# Tuning a minibinder against an anti-sigma factor antagonist

The target, an anti-sigma factor antagonist from a Planctomycetales bacterium: MTDYQRFDVRKSGEITIVDVKAKELSELDYQEQLRDELTDLVATTSPQRLVLSLKSVEFMGSNAIGILVDVRKAVHEYGGQLILCDLQRNVRMSFKVLNLEGTLFKICDTESEALNAFA

The starting binder, 68 residues long: SLKEEIKKLSKKLENLIKEIDELEAKGTPEAKKKAKRLHKQFYKYLKEAMKAKEKLEEEEEEEERRRN

Folding the sequences together gives this model.
């Protein structure tokens, strides 16, 4: 199992849970490492049910949201499902205002809700 | 206004998502090539929309401070 620097990986049954460590996703170097590491996780393990917990994240810029779009694309390509959870209010409002919630991303309030939301 | 700009960009993003999903489901080499171009357009509008949203938030914070 690869040790990642930008997130922790947990399992709940068959569900893979990624806890993103960043407080602010605004620095390019940190964001590109996150992109590389998420890409590696998805490519090497191909989780069918993936939860990204953003509990620690207080800010996401357009590049960071773009990273999540790339992850969604990769997960959908092998038929998996991606759910986001624990978004702080300001971060979640960005997704809502830009019409990304419900269209591009399924977003749950809590990890527990996300774990119960897979079809 | 910034609110109108954000609404227009958000609609463009939603339309791009739908078209990209349709093209990727089709899966032909031509469709995949077009989807790749639309992804580039999506990231451009996403950047513009986020910038407009940040500017609107700054304006609203300034108005709130003036009322206090």
């Amino acid at each position: 199992m690869t040790d990642y620097q930008r997130f922790d990986v947990r399992k709940s049954g068959e569900i893979t849970i990624v806890d993103v460590k960043a407080k602010e996703l605004s620095e390019l170097d940190y964001q590109e490492q996150l992109r590389d590491e998420l890409t590696d996780l998805v490519a090497t393990t191909s989780p069918q049910r993936l939860v990204l917990s953003l509990k620690s994240v207080e800010f996401m810029g357009s590049n960071a949201i773009g990273i999540l779009v790339d992850v969604r694309k990769a997960v959908h390509e092998y038929g998996g499902q991606l759910i986001l959870c624990d978004l702080q209010r300001n971060v979640r409002m960005s997704f809502k205002v830009l019409n990304l919630e419900g269209t591009l991303f399924k977003i749950c309030d809590t990890e527990s809700e996300a774990l119960n939301a897979f079809a | 206004s910034l609110k109108e700009e954000i609404k227009k960009l958000s609609k463009k993003l939603e339309n791009l998502i739908k078209e990209i999903d349709e093209l990727e489901a089709k899966g032909t080499p031509e469709a995949k090539k077009k989807a790749k171009r639309l992804h580039k357009q999506f990231y451009k509008y996403l950047k513009e929309a986020m910038k407009a949203k940040e500017k609107l938030e700054e304006e609203e914070e300034e108005e709130e401070r003036r009322r206090n």

The binder lays two helices across the target. The site includes nonpolar target residues (I65, V69, L98, L100, L104), polar ones (S62, S94, N99) and charged ones (D70, R72). All structures and outcomes here are computed predictions, plausible but untested by experiment.

Each trial mutates the reference, the best binder so far, and is compared with it.

## Trial 1: A49→Y

Binder A49, in helix 2, only grazes target L98. If A49→Y were the only difference from the reference, would predicted binding stay the same?

No, it would fall sharply. The model finds no reliable placement for the binder, perhaps because the ring has no room here.

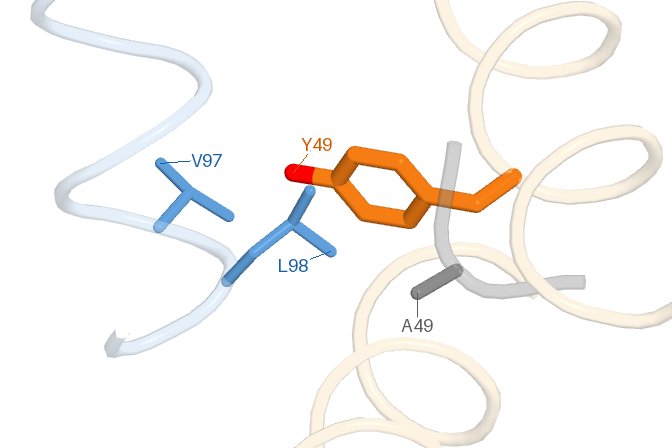
A49→Y near target V97 and L98, with the old side chain gray, the new one orange and target residues blue. In every panel, a dashed line is a polar contact in that particular model; only those that persist from model to model count as bonds in the text.

## Trial 2: M50→F

Binder M50, in helix 2, rests against target G61, S62, I65 and L98. Is M50→F something we would regret ordering?

Not really; predicted binding is about unchanged, and the reference keeps M50. The ring meets the same target residues, so it seems to fill the space comparably well.

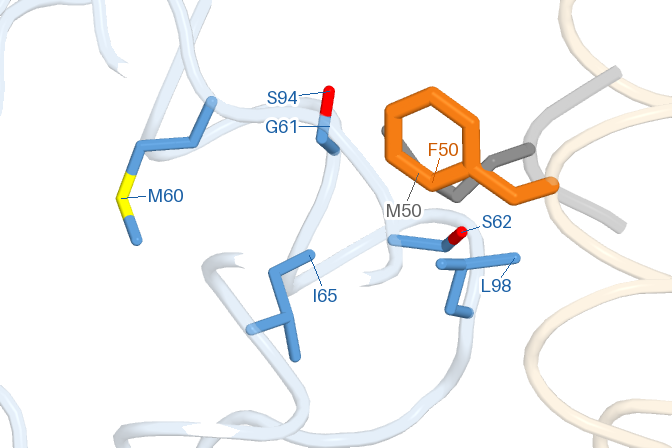
M50→F among target G61, S62, I65 and L98.

## Trial 3: F42→Q

Binder F42, in helix 2, covers target V69 and L100. Is predicted binding gained or reduced with F42→Q?

Greatly reduced. No dependable complex emerges. A polar amide is probably a poor cover for this greasy patch.

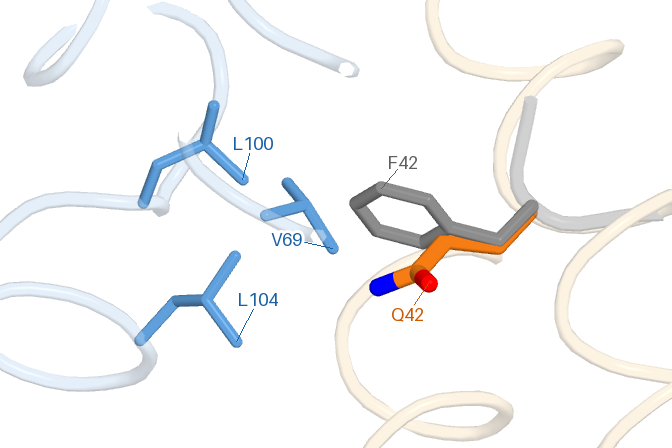
F42→Q, overlaid on the reference pose, by target V69, L100 and L104.

## Trial 4: M50→L

Binder M50 lies between target G61, S62, I65 and L98. Does the M50→L variant gain or lose predicted affinity?

It loses a great deal, and its position on the target becomes uncertain. Leucine is also nonpolar, so shape is the likely problem: it may lack the reach of methionine or phenylalanine.

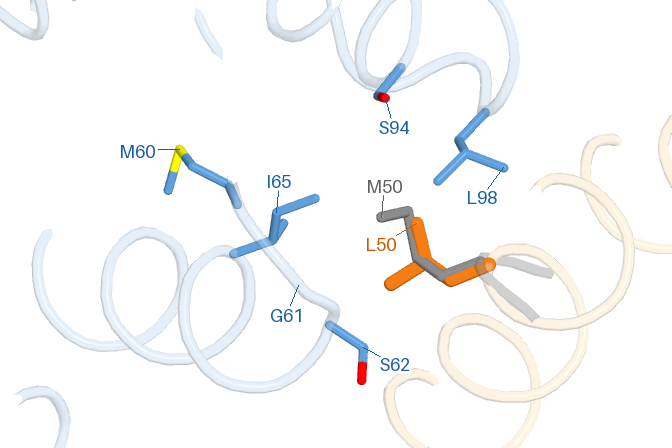
M50→L, overlaid on the reference pose, among target G61, S62, I65 and L98.

## Trial 5: S10→A

Binder S10, in helix 1, touches target L98 and N99. Its hydroxyl hydrogen-bonds to the backbone of target V97, and its own backbone to N99. Is S10→A predicted to improve on the reference?

Yes, and it becomes the new reference. A10 keeps everything but the hydroxyl's bond, while binder E14 gains a hydrogen bond to target N99. Alanine favors helices and may suit the nonpolar L98, plausibly outweighing the loss.

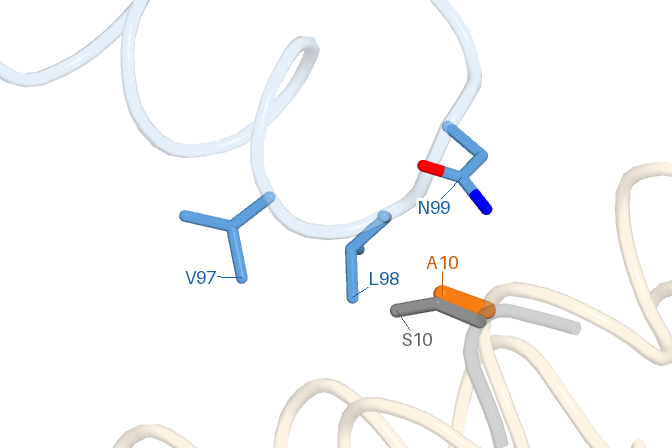
S10→A beside target V97, L98 and N99.

## Trial 6: F42→D

Binder F42 now contacts target V69, L100 and L104. What does F42→D do to predicted affinity?

It lowers it steeply, leaving no trustworthy pose. Burying a charge among these hydrocarbon side chains is probably costly, in keeping with the glutamine result.

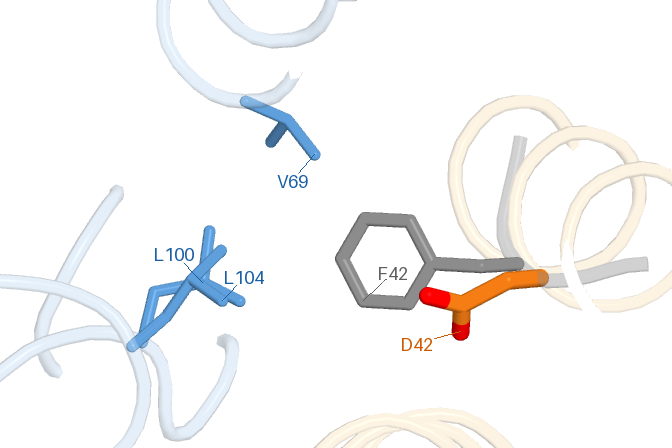
F42→D, overlaid on the reference pose, by target V69, L100 and L104.

## Trial 7: L46→I

Binder L46, in helix 2, leans on target I65. With L46→I as the only difference, would predicted binding stay the same?

No, it would decrease. I46 still meets target I65 and also touches S62, so the contacts do not explain the drop. Branching next to the backbone may suit the helix less well.

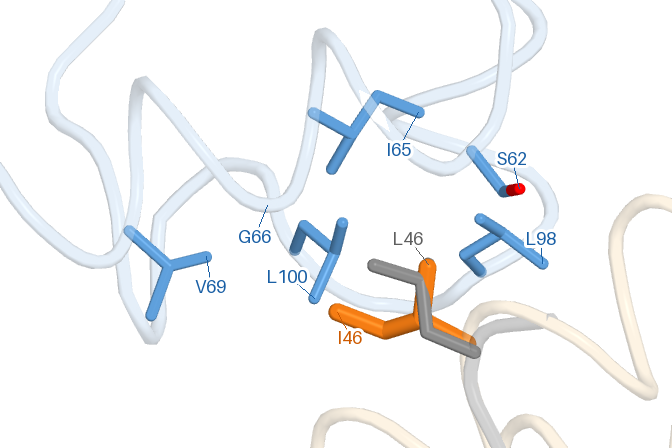
L46→I near target S62 and I65.

## Trial 8: D21→F

Binder D21, in helix 1, forms a salt bridge with target R72. Would we regret ordering D21→F?

Not really; modelled binding is about the same, and D21 stays. F21 lies against target R72 and L104, while binder E14 loses touch with target T103. The new packing may roughly repay the lost charge pair.

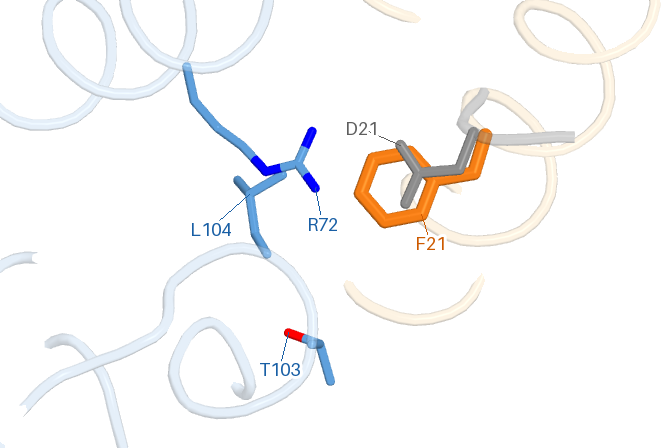
D21→F near target R72, T103 and L104.

## Trial 9: E14→M/F42→M/L46→V

Binder E14, in helix 1, hydrogen-bonds to target N99 and touches T103. Binder F42 covers target V69, L100 and L104, and binder L46 meets target I65. Do these mutations together raise or reduce predicted binding?

They reduce it heavily, and the binder has no convincing placement. Valine branches at the same point as isoleucine and may share its drawback, but no single mutation can be blamed.

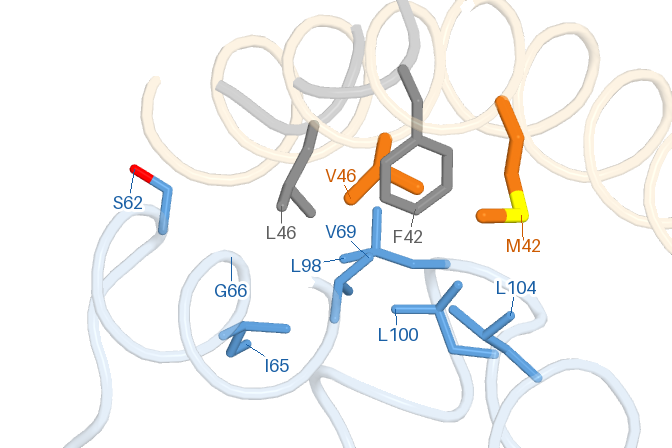
L46→V and F42→M near target I65, V69, L100 and L104.

## Trial 10: D21→E/F42→D/K47→R

Binder D21 pairs with target R72, and binder F42 covers the patch around target V69. Binder K47, in helix 2, brushes target S62. Does this variant gain or lose predicted affinity?

It loses much of it, with no reliable complex. F42→D did similar damage alone and could account for this, so we learn little about the two charge-preserving mutations.

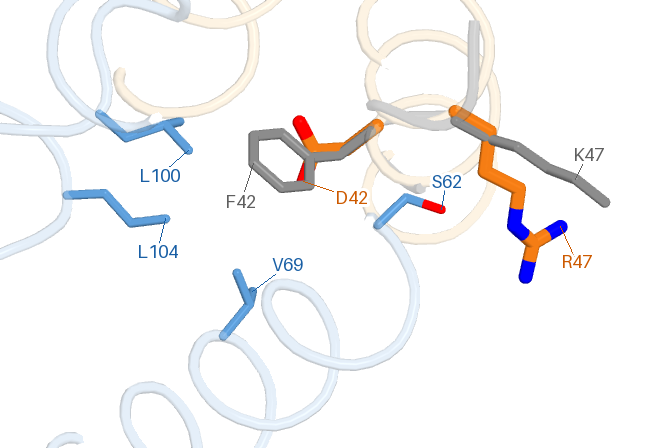
F42→D and K47→R, overlaid on the reference pose, near target S62, V69, L100 and L104.

## Trial 11: F42→L/M50→F/K53→L

Binder F42 covers target V69, L100 and L104, and binder M50 meets target G61, S62, I65 and L98. Binder K53, in helix 2, touches and hydrogen-bonds to target S94. Is this combination predicted to be an improvement?

Yes, and all three mutations enter the reference. L42 only skims target V69 and L104, F50 trades target G61 for L100, and L53 lies against target S94 and L98. Binder L13 and L46 also reach target L100, while binder E14 loses its contacts.

Better nonpolar coverage of target L98 and L100 may explain the gain. M50→F was neutral earlier and the others are untested alone, so the credit belongs to the set.

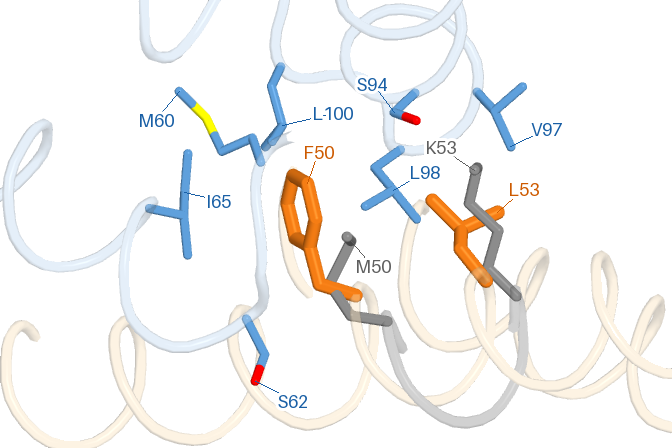
M50→F and K53→L near target I65, S94, L98 and L100.

## Trial 12: Y43→R

Binder Y43, in helix 2, lies across target G66, V69 and D70 and hydrogen-bonds to D70. What does Y43→R do to predicted affinity?

It lowers it. R43 forms a salt bridge with target D70 and keeps V69, but leaves G66. The charge pair apparently cannot replace a flat ring lying on the target helix.

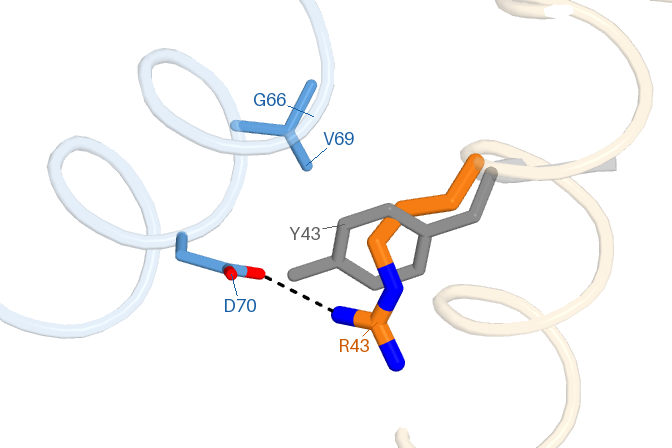
Y43→R by target G66, V69 and D70.

## Trial 13: I17→L

Binder I17, in helix 1, nestles against target T103 and L104. If I17→L were the only change, would predicted binding hold steady?

No, it would drop sharply. L17 keeps only target L104. Binder L13, Y43 and E54 also lose packing against target L100, D70 and F59, respectively. Isoleucine's shape may help seat the whole binder.

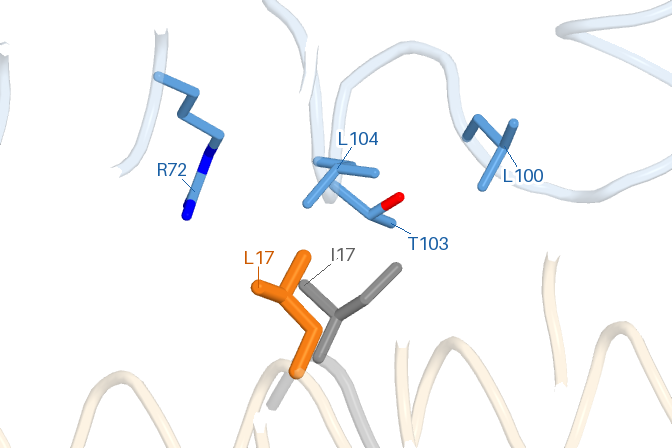
I17→L near target T103 and L104.

## Trial 14: A49→G

Binder A49 now presses against target L98. Is A49→G an order we would regret?

No, it improves predicted binding and becomes the reference. G49 hardly reaches target L98, but binder L13 now meets that residue, and binder F50 gains target S94 while giving up L100. Removing the methyl group may let the neighbors settle, which fits the poor result with tyrosine.

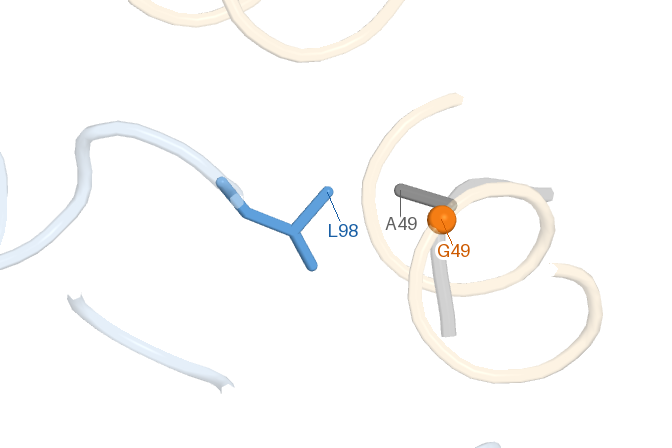
A49→G beside target L98.

## Trial 15: F50→L

Binder F50 sits among target S62, I65, S94, F95 and L98. Is predicted binding gained or reduced with F50→L?

Greatly reduced. L50 picks up target G61 but loses S94 and F95, and binder L13, Y43 and L46 each lose packing too. As in trial 4, leucine seems unable to span this space.

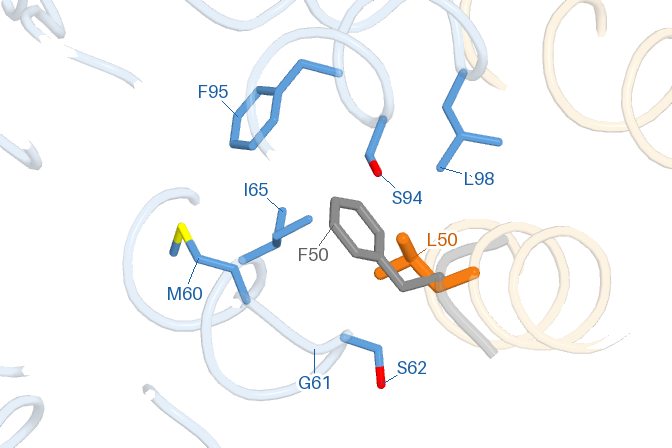
F50→L among target S62, I65, S94, F95 and L98.

## Trial 16: Y43→K/E54→M/R66→E

In helix 2, binder Y43 covers target G66, V69 and D70, binder E54 touches target F59, and binder R66 makes no lasting target contact. Does this variant gain or lose predicted affinity?

It loses affinity in the model. K43 still touches target G66 and V69 and forms a salt bridge with D70, but sits near the like-charged target R35. M54 keeps target F59, E66 stays unengaged, and binder K47 loses a hydrogen bond to target N63. Repulsion and the missing ring may contribute, though neither is isolated here.

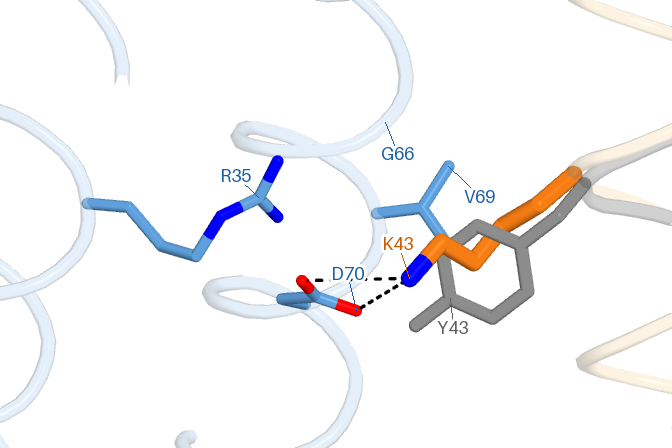
Y43→K near target R35, G66, V69 and D70.

## What this target wants

The best design comes from trial 14. It carries S10→A/F42→L/A49→G/M50→F/K53→L and is predicted to bind far better than the start, with a confidently modelled interface.

Its sequence: SLKEEIKKLAKKLENLIKEIDELEAKGTPEAKKKAKRLHKQLYKYLKEGFKALEKLEEEEEEEERRRN

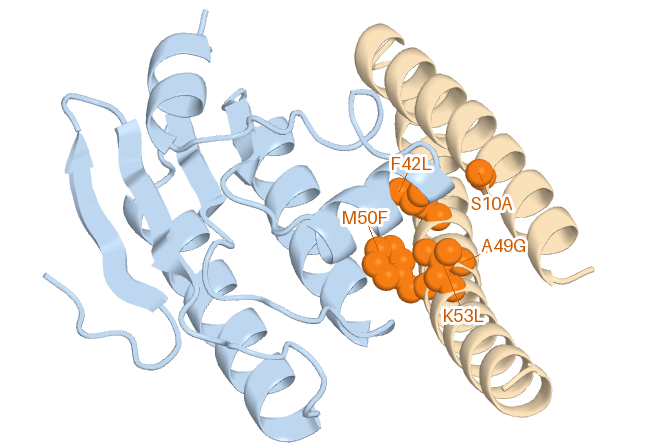
The final complex, with the target pale blue, the binder pale orange and side chains that differ from the start as orange spheres.

The predictions favor a closely fitted nonpolar core. Binder L13, L46, F50 and L53 together cover target I65, F95, V97, L98, L100 and L104, while binder I17 meets target T103 and L104. Shape matters: isoleucine is preferred to leucine at binder position 17, the reverse holds at 46, and 50 takes phenylalanine or methionine but not leucine.

Beside target L98, the predictions favor small binder residues: alanine at 10 and glycine at 49. At the polar edge, they favor binder Y43 against target G66, V69 and D70. Binder position 21 is more forgiving, accepting either aspartate or phenylalanine beside target R72.

The modelled results argue against a bulky ring at binder position 49, a polar or charged side chain at 42, and a positive charge in place of Y43, even when it makes a salt bridge.